# Shaping an antibody Fv against a Bacillaceae cupin

The target, a cupin domain-containing protein: MEIKNISDFTNDNKVLKKVVYRTDYSTTVLVKLAPGGEVAEHNHPKHDIFVQVVGGEVKFVVNGEEHELSKDHLLRLEGHEKVSLQNNTEADATVYIILSKQ

The starting Fv: VH: QVQLVQSGAEVKKPGASVKVSCKASGYDFTSPLTHWVRQAPGQGLEWMGWIHRKRDDTNYAQKFQGRVTMTRDTSISTAYMELSRLRSDDTAVYYCARALVLIGGGYYYYFAYWGQGTLVTVSS VL: DIQMTQSPSSLSASVGDRVTITCRASQSIGLYLNWYQQKPGKAPKLLIYAASNLESGVPSRFSGSGSGTDFTLTISSLQPEDFATYYCQQSYNLTYTFGQGTKVEIK

Here is the predicted structure of the unmutated complex.
């Protein structure tokens, strides 16, 4: 059993992208975005992707379509889908991502 | 609510620099960015950029890249805007501003609090 | 930077007239648009936020509409105190660009 607190992952930069847990079948990632922070377009082949916006608002661009998601929004992506993230707000934003092997 | 008090008017020669201060006081629910906006006589409002209140993080309008520097002193709740290599067309009133947010279907920011303005005159 | 274009740059109108000011963004900004009123020697005052929401204390003769790239500020019946310059401002991408302004003069 491993317990961690999201507040312990401090972000001194525009973007924090940190692996929280890794198992044989899953990787979990915490993303923190300061105002203007971005994660460039990417995908995760051979994975199912599950996302929770933990705080703030993040613009997700998926297959060229823009989605402004905020606290408690949940998103599921197929691994082939391309996604980028941008924080266009004056508040910090936090996203938790689970990458599950297919 | 928050009150923004700016430094006094300044007269400068071309080629000099000016540094305007903006001190925040009172109860501050505003977002963490301090914005700077200027207005030349008879002209429109021109957004110059912002500085984050806690991080060393800035964003400058393209027009001012390389001439503007924004800094802060958190111990006295003060933001600074410095404009270098002054020209006569930099004569303007310089404002600091803070935003409030409406959260509902999106994060909607508006400049709710403005400093009183600082006139900077650049003349020979 | 997102460019904001206001029209007209100035206008003259009589008390009681309906006044319409437009603002166009160089790209879609959704509802992320504010309108400000500025009188000589004063800091700008917020009128409308999020395209259509009236700020507290602003008279109901002011209204805003639009989304995406095209926005309108309307004064339904112009009053003497409405002599001022009006600015739109986008708040979409943390660069907070203003329109050029529209000066409203009373005949």
């Amino acid at each position: 059993m491993e317990i961690k607190n999201i507040s312990d992952f401090t972000n001194d930069n525009k973007v924090l992208k940190k692996v929280v847990y890794r198992t044989d079948y899953s990787t979990t990632v915490l993303v923190k975005l300061a105002p203007g922070g971005e994660v460039a377009e990417h995908n995760h082949p051979k994975h199912d992707i599950f996302v929770q916006v933990v705080g703030g608002e993040v613009k997700f661009v998926v297959n060229g379509e823009e989605h402004e998601l905020s606290k408690d929004h949940l998103l599921r992506l197929e691994g082939h889908e391309k996604v980028s993230l941008q924080n266009n707000t004056e508040a910090d934003a936090t996203v938790y991502i689970i990458l599950s092997k297919q | 609510q928050v009150q923004l008090v700016q430094s006094g008017a300044e007269v400068k020669k071309p080629g000099a620099s000016v540094k305007v201060s903006c001190k925040a006081s009172g109860y501050d629910f505003t977002s963490p960015l301090t914005h700077w906006v200027r207005q030349a006589p008879g002209q429109g409002l021109e957004w110059m950029g912002w500085i984050h209140r806690k991080r060393d993080d800035t964003n400058y309008a393209q027009k001012f890249q390389g001439r503007v520097t924004m800094t802060r002193d958190t111990s006295i709740s003060t933001a600074y805007m410095e404009l270098s290599r002054l020209r006569s067309d930099d004569t303007a009133v310089y404002y600091c501003a803070r935003a409030l947010v409406l959260i509902g279907g999106g994060y909607y920011y508006y400049f709710a609090y403005w400093g009183q303005g600082t006139l900077v005159t650049v003349s020979s | 930077d997102i460019q904001m274009t206001q029209s007209p740059s100035s206008l003259s109108a009589s008390v009681g007239d309906r006044v319409t000011i437009t603002c166009r963004a160089s790209q879609s900004i959704g509802l992320y648009l504010n309108w400000y009123q500025q009188k000589p020697g004063k800091a700008p005052k917020l009128l409308i936020y999020a395209a259509s929401n009236l700020e507290s204390g602003v008279p109901s003769r002011f209204s805003g509409s639009g989304s995406g790239t095209d926005f309108t500020l309307t004064i339904s019946s112009l009053q003497p105190e409405d002599f001022a310059t009006y600015y739109c401002q986008q708040s979409y991408n943390l660069t907070y660009t203003f329109g050029q302004g529209t000066k409203v003069e009373i005949k």

The site spans target loops around K14, P35, G56 and N88 to A91, plus strands carrying E57, E66, E68 and S70. Binder residues are marked VH or VL, unmarked residues are the target's, and numbering is sequential along each chain.

All structures and binding changes here are computed rather than measured. Each design adds mutations to the incumbent, the best design so far.

## The light-chain loops and CDR-H2

Problem: VL Y92 hydrogen-bonds to E66, and VL L94 packs against P35 and N88 to E90. Any binding benefit from Y to G at position 92 with L to W at 94?

Solution: None. The pair is a large predicted liability, with no reliable pose. Glycine removes a hydrogen-bonding group and tryptophan may crowd the loops; either could be responsible.

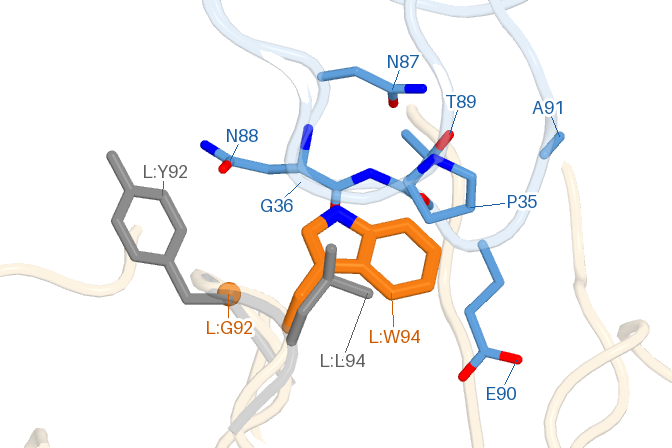
VL L94W and Y92G overlaid on the earlier pose near P35 and N88 to E90, with old side chains gray, new ones orange and target residues blue. In every panel, a dashed line is a polar contact in that particular model; the text goes by what most predictions agree on, which may be fewer bonds.

Problem: VH K54 has no consistent contact, and VL Y32 only grazes E57. What consequence do K to N at position 54 and Y to K at 32 have?

Solution: Predicted binding strengthens, and this becomes the incumbent. VL K32 forms salt bridges with E57 and E68, while VH N54 stays unengaged. Charge pairing is a plausible reason, though the mutations are not separated here.

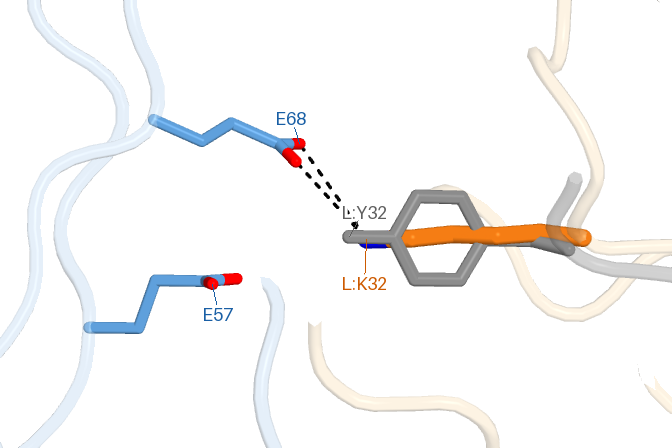
VL Y32K with E57 and E68.

## Around the E90 loop

Problem: VH Y109 lies against T89 and E90 and hydrogen-bonds to E90's backbone. Does Y to F at position 109 weaken binding?

Solution: It is predicted to be much stronger, in fact, and carries forward. VH F109 packs on T89, E90 and A91, and VH Y107 gains S70 and A91 while leaving T89. Perhaps the ring settles better without a hydroxyl to accommodate.

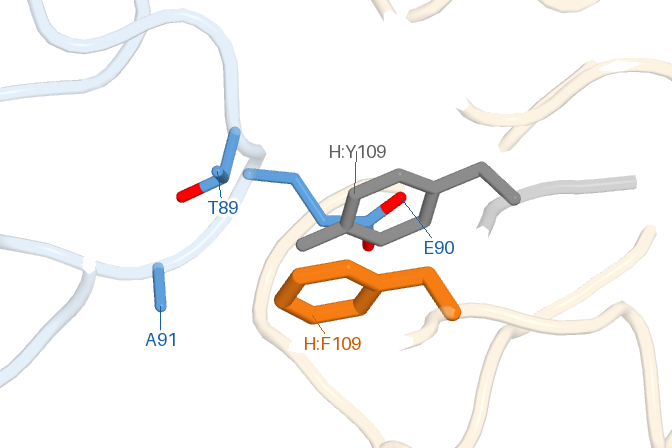
VH Y109F with T89, E90 and A91.

Problem: VH A99 just brushes E90, as VL N93 does N88. Any benefit from A to K at position 99 with N to S at 93?

Solution: No, modelled binding weakens. VH K99 forms a salt bridge with E90 and VL S93 still grazes N88, but VL Y92 loses E68, its partner in the incumbent. E90 is already well surrounded, so lysine may add more crowding than attraction.

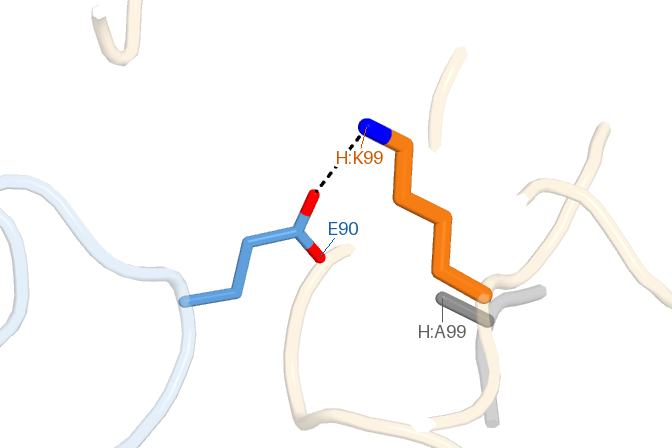
VH A99K with E90.

Problem: VH F109 covers T89 to A91, and VL L94 covers P35 and N88 to E90. What follows from F to L at position 109 with L to R at 94?

Solution: Predicted binding falls sharply, and no convincing pose emerges. Losing the ring or burying a charge could each disrupt packing around this loop.

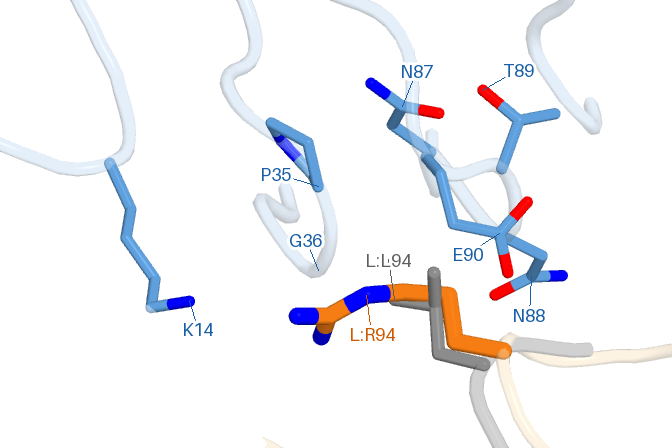
VL L94R with K14, P35 and N88 to E90.

## The E57 strand and its surroundings

Problem: VH L33 packs on E90. VH Y107 touches G56, E57, S70 and A91, with hydrogen bonds to G56 and E57. Do L to N at position 33 and Y to E at 107 weaken binding?

Solution: Yes, the model expects a weaker binder. VH N33 hydrogen-bonds to E90, but VH S31 loses that residue. VH E107 retains only G56 and E57, and its negative charge probably suits this acidic surface poorly.

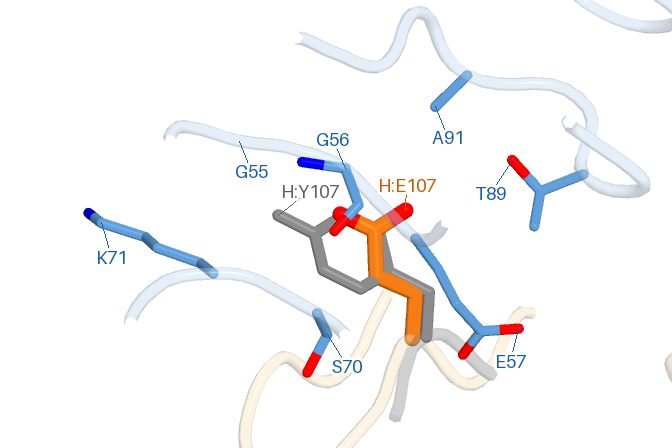
VH Y107E with G56, E57, S70 and A91.

Problem: VL K32 forms a salt bridge with E57. Any benefit from K to M at position 32?

Solution: None; it is a major predicted liability. VL M32 holds no lasting contact, and VL Y92 loses E68. Methionine is similarly long but neutral, so this lone mutation suggests that the charge matters.

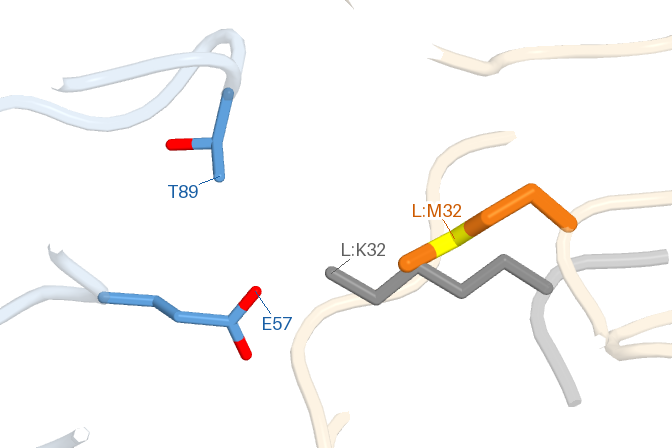
VL K32M with E57 and T89.

Problem: VH L33 rests on E90, while VH G106 skims E57 and S70. What do L to K at position 33 and G to Y at 106 do to binding?

Solution: Computed binding becomes far weaker, without a dependable pose. Lysine may fit badly among E90's existing partners, although this pair cannot settle the blame.

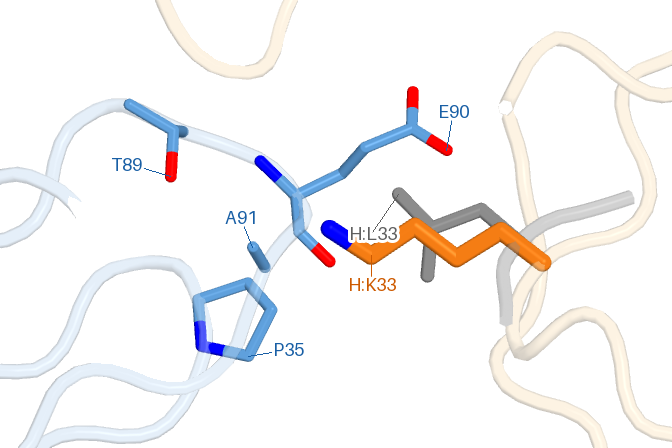
VH L33K overlaid on the earlier pose near P35 and T89 to A91.

Problem: VH G106 skims E57 and S70, and VH Y107 contacts G56, E57, S70 and A91. Do G to R at position 106 and Y to L at 107 make a weaker binder?

Solution: Not weaker, just about equivalent in the prediction, so the incumbent stays. VH R106 forms salt bridges with E57 and E68, while VH L107 keeps G56 and E57. Gains and losses may cancel.

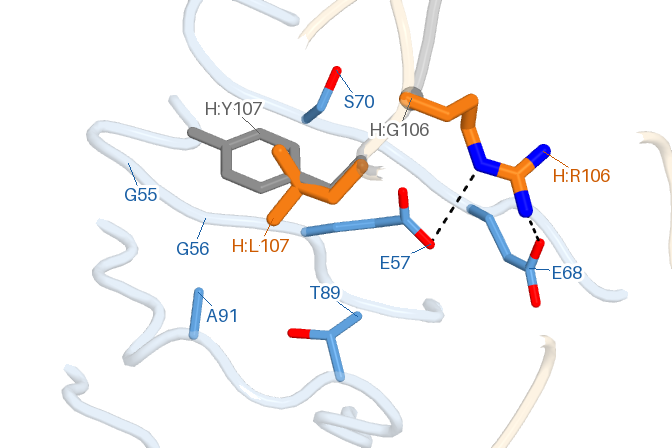
VH Y107L and G106R with G56, E57, E68 and S70.

Problem: VH Y107 has those same contacts, and VL T95 has no regular partner. Any benefit from Y to L at position 107 with T to R at 95?

Solution: Yes, a predicted benefit, and both carry forward. VH L107 packs on G56, E57 and T89, keeping the backbone hydrogen bond to E57. VH H35 and VL Y96 gain packing on E90, suggesting a snugger fit. VL R95 makes no steady contact, but its share of the gain is unknown.

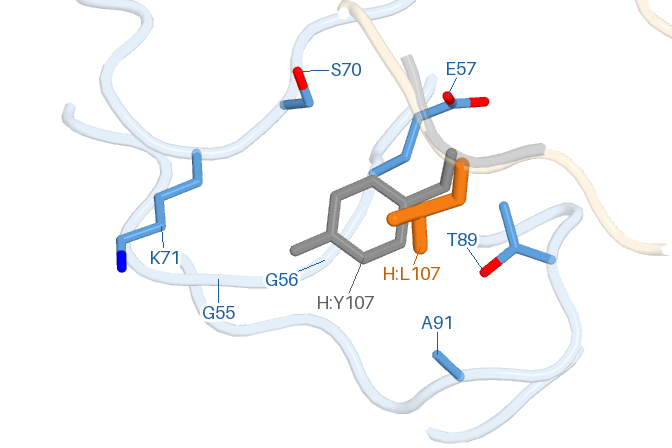
VH Y107L with G56, E57 and T89.

## The K14 edge

Problem: VH D57 packs against K14 and forms a salt bridge with it. What consequence does D to T at position 57 have?

Solution: Essentially none; predicted binding is unchanged, and the incumbent remains. VH T57 keeps the packing without the bridge, and VH L33 picks up P35. This charge pair appears dispensable.

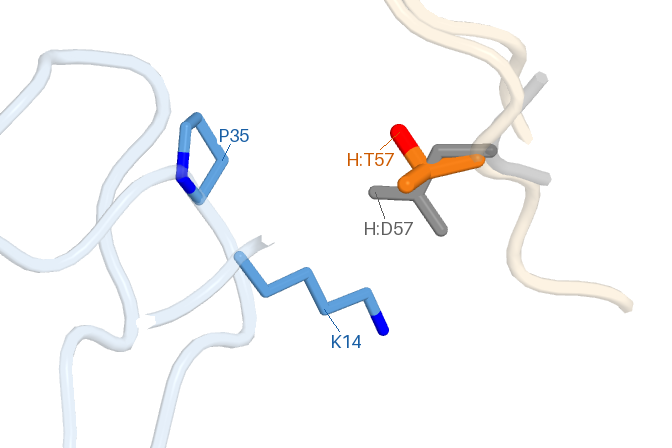
VH D57T with K14 and P35.

## Along CDR-H3

Problem: VH L107 packs on G56, E57 and T89, with a backbone hydrogen bond to E57. Does L to I at position 107 weaken binding?

Solution: Yes, modelled binding is far weaker. VH I107 keeps all those contacts, so they do not explain the drop. Branching next to the backbone might strain the loop.

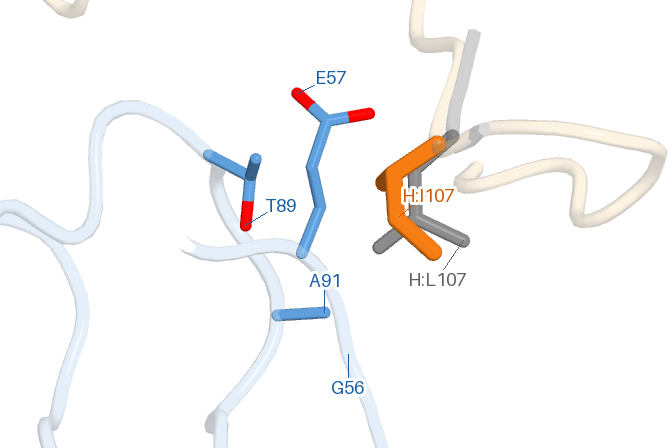
VH L107I with G56, E57, T89 and A91.

Problem: VH G105 makes a backbone hydrogen bond to S70, and VH G106 lightly touches E57 and S70. Any benefit from G to I at position 105 with G to Y at 106?

Solution: No predicted benefit, no harm, and no new incumbent. VH I105 preserves the bond. VH Y106 packs on E57, E68, S70 and H73 and hydrogen-bonds to E68's backbone. Replacing two flexible glycines may offset the added contact.

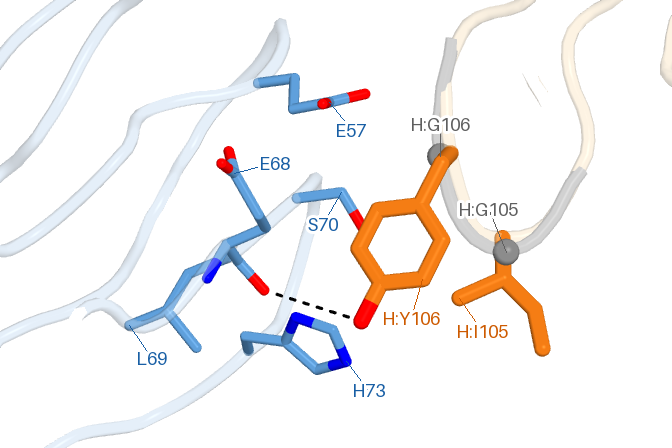
VH G105I and G106Y with E57, E68, S70 and H73.

Problem: VH V101 has no stable contact, and VH G106 grazes E57 and S70. What follows from V to I at position 101 with G to Y at 106?

Solution: Binding is expected to weaken. VH Y106 repeats its previous contacts and VH I101 reaches E90 and A91, but VH F109 loses A91 and VL Y92 loses its hydrogen bond to E68. Isoleucine may be competing with phenylalanine for space.

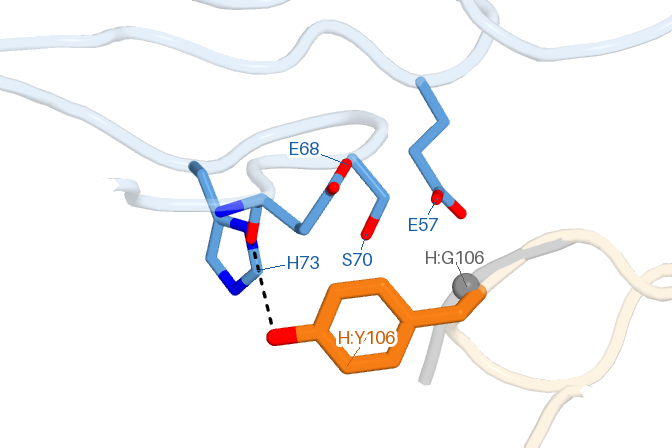
VH G106Y with E57, E68, S70 and H73.

## Polar contacts at the glutamates

Problem: VH S31 hydrogen-bonds to E90, and VH G106 sits beside E57 and S70. Do S to T at position 31 and G to D at 106 make a weaker binder?

Solution: Yes, a much weaker one by prediction. VH T31 touches E90 without the hydrogen bond, and VH D106 puts a negative charge near E57. The lost bond and the repulsion could both contribute.

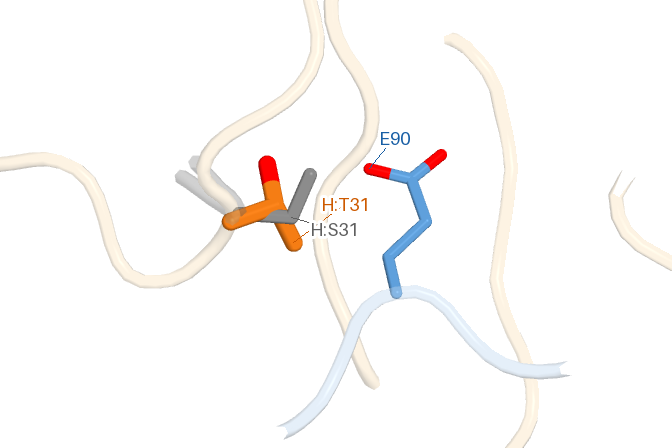
VH S31T with E90.

Problem: VH H35 and VL Y92 pack against and hydrogen-bond to E90 and E68, respectively. Any benefit from H to S at position 35 with Y to N at 92?

Solution: None. Predicted binding drops steeply, leaving no trustworthy pose. Both replacements are polar but shorter, and may fail to reach their glutamates.

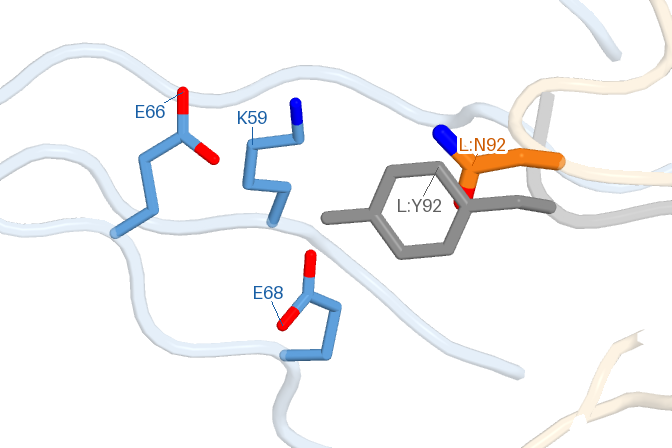
VL Y92N overlaid on the earlier pose near K59, E66 and E68.

## What this target wants

The best design combines VH N54, L107 and F109 with VL K32 and R95. It is predicted to bind far better than the start, through a confidently modelled interface.

Its sequence: VH: QVQLVQSGAEVKKPGASVKVSCKASGYDFTSPLTHWVRQAPGQGLEWMGWIHRNRDDTNYAQKFQGRVTMTRDTSISTAYMELSRLRSDDTAVYYCARALVLIGGGLYFYFAYWGQGTLVTVSS VL: DIQMTQSPSSLSASVGDRVTITCRASQSIGLKLNWYQQKPGKAPKLLIYAASNLESGVPSRFSGSGSGTDFTLTISSLQPEDFATYYCQQSYNLRYTFGQGTKVEIK

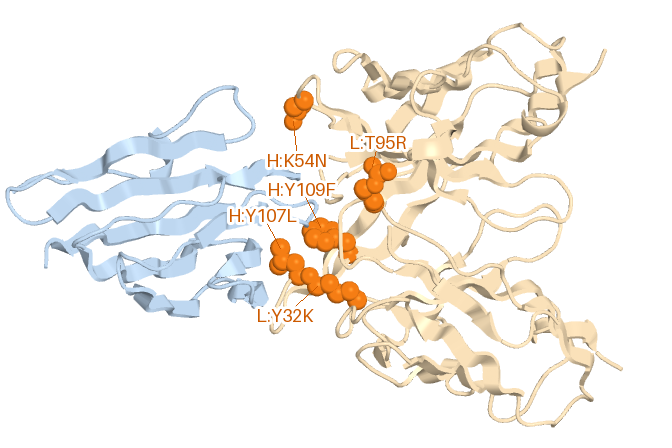
The final complex, with the target pale blue, the binder pale orange and side chains that differ from the start as orange spheres.

The predictions favor surrounding E90 with hydrogen-bonding side chains at VH S31, VH H35 and VL Y96, backed by nonpolar packing from VH L33, VH F109 and VL L94. Along the acidic strands, they favor a positive charge at VL 32, tyrosine at VL 92 against E68, and leucine at VH 107, with CDR-H3 backbone bonds to E57 and S70.

Single mutations argue for phenylalanine over tyrosine at VH 109, and against methionine at VL 32 or isoleucine at VH 107. Paired mutations suggest, less firmly, avoiding acids near E57, extra bulk or lysines around E90, and shorter replacements for the glutamates' partners. The K14 salt bridge looks optional, and extra contacts alone do not ensure stronger predicted binding.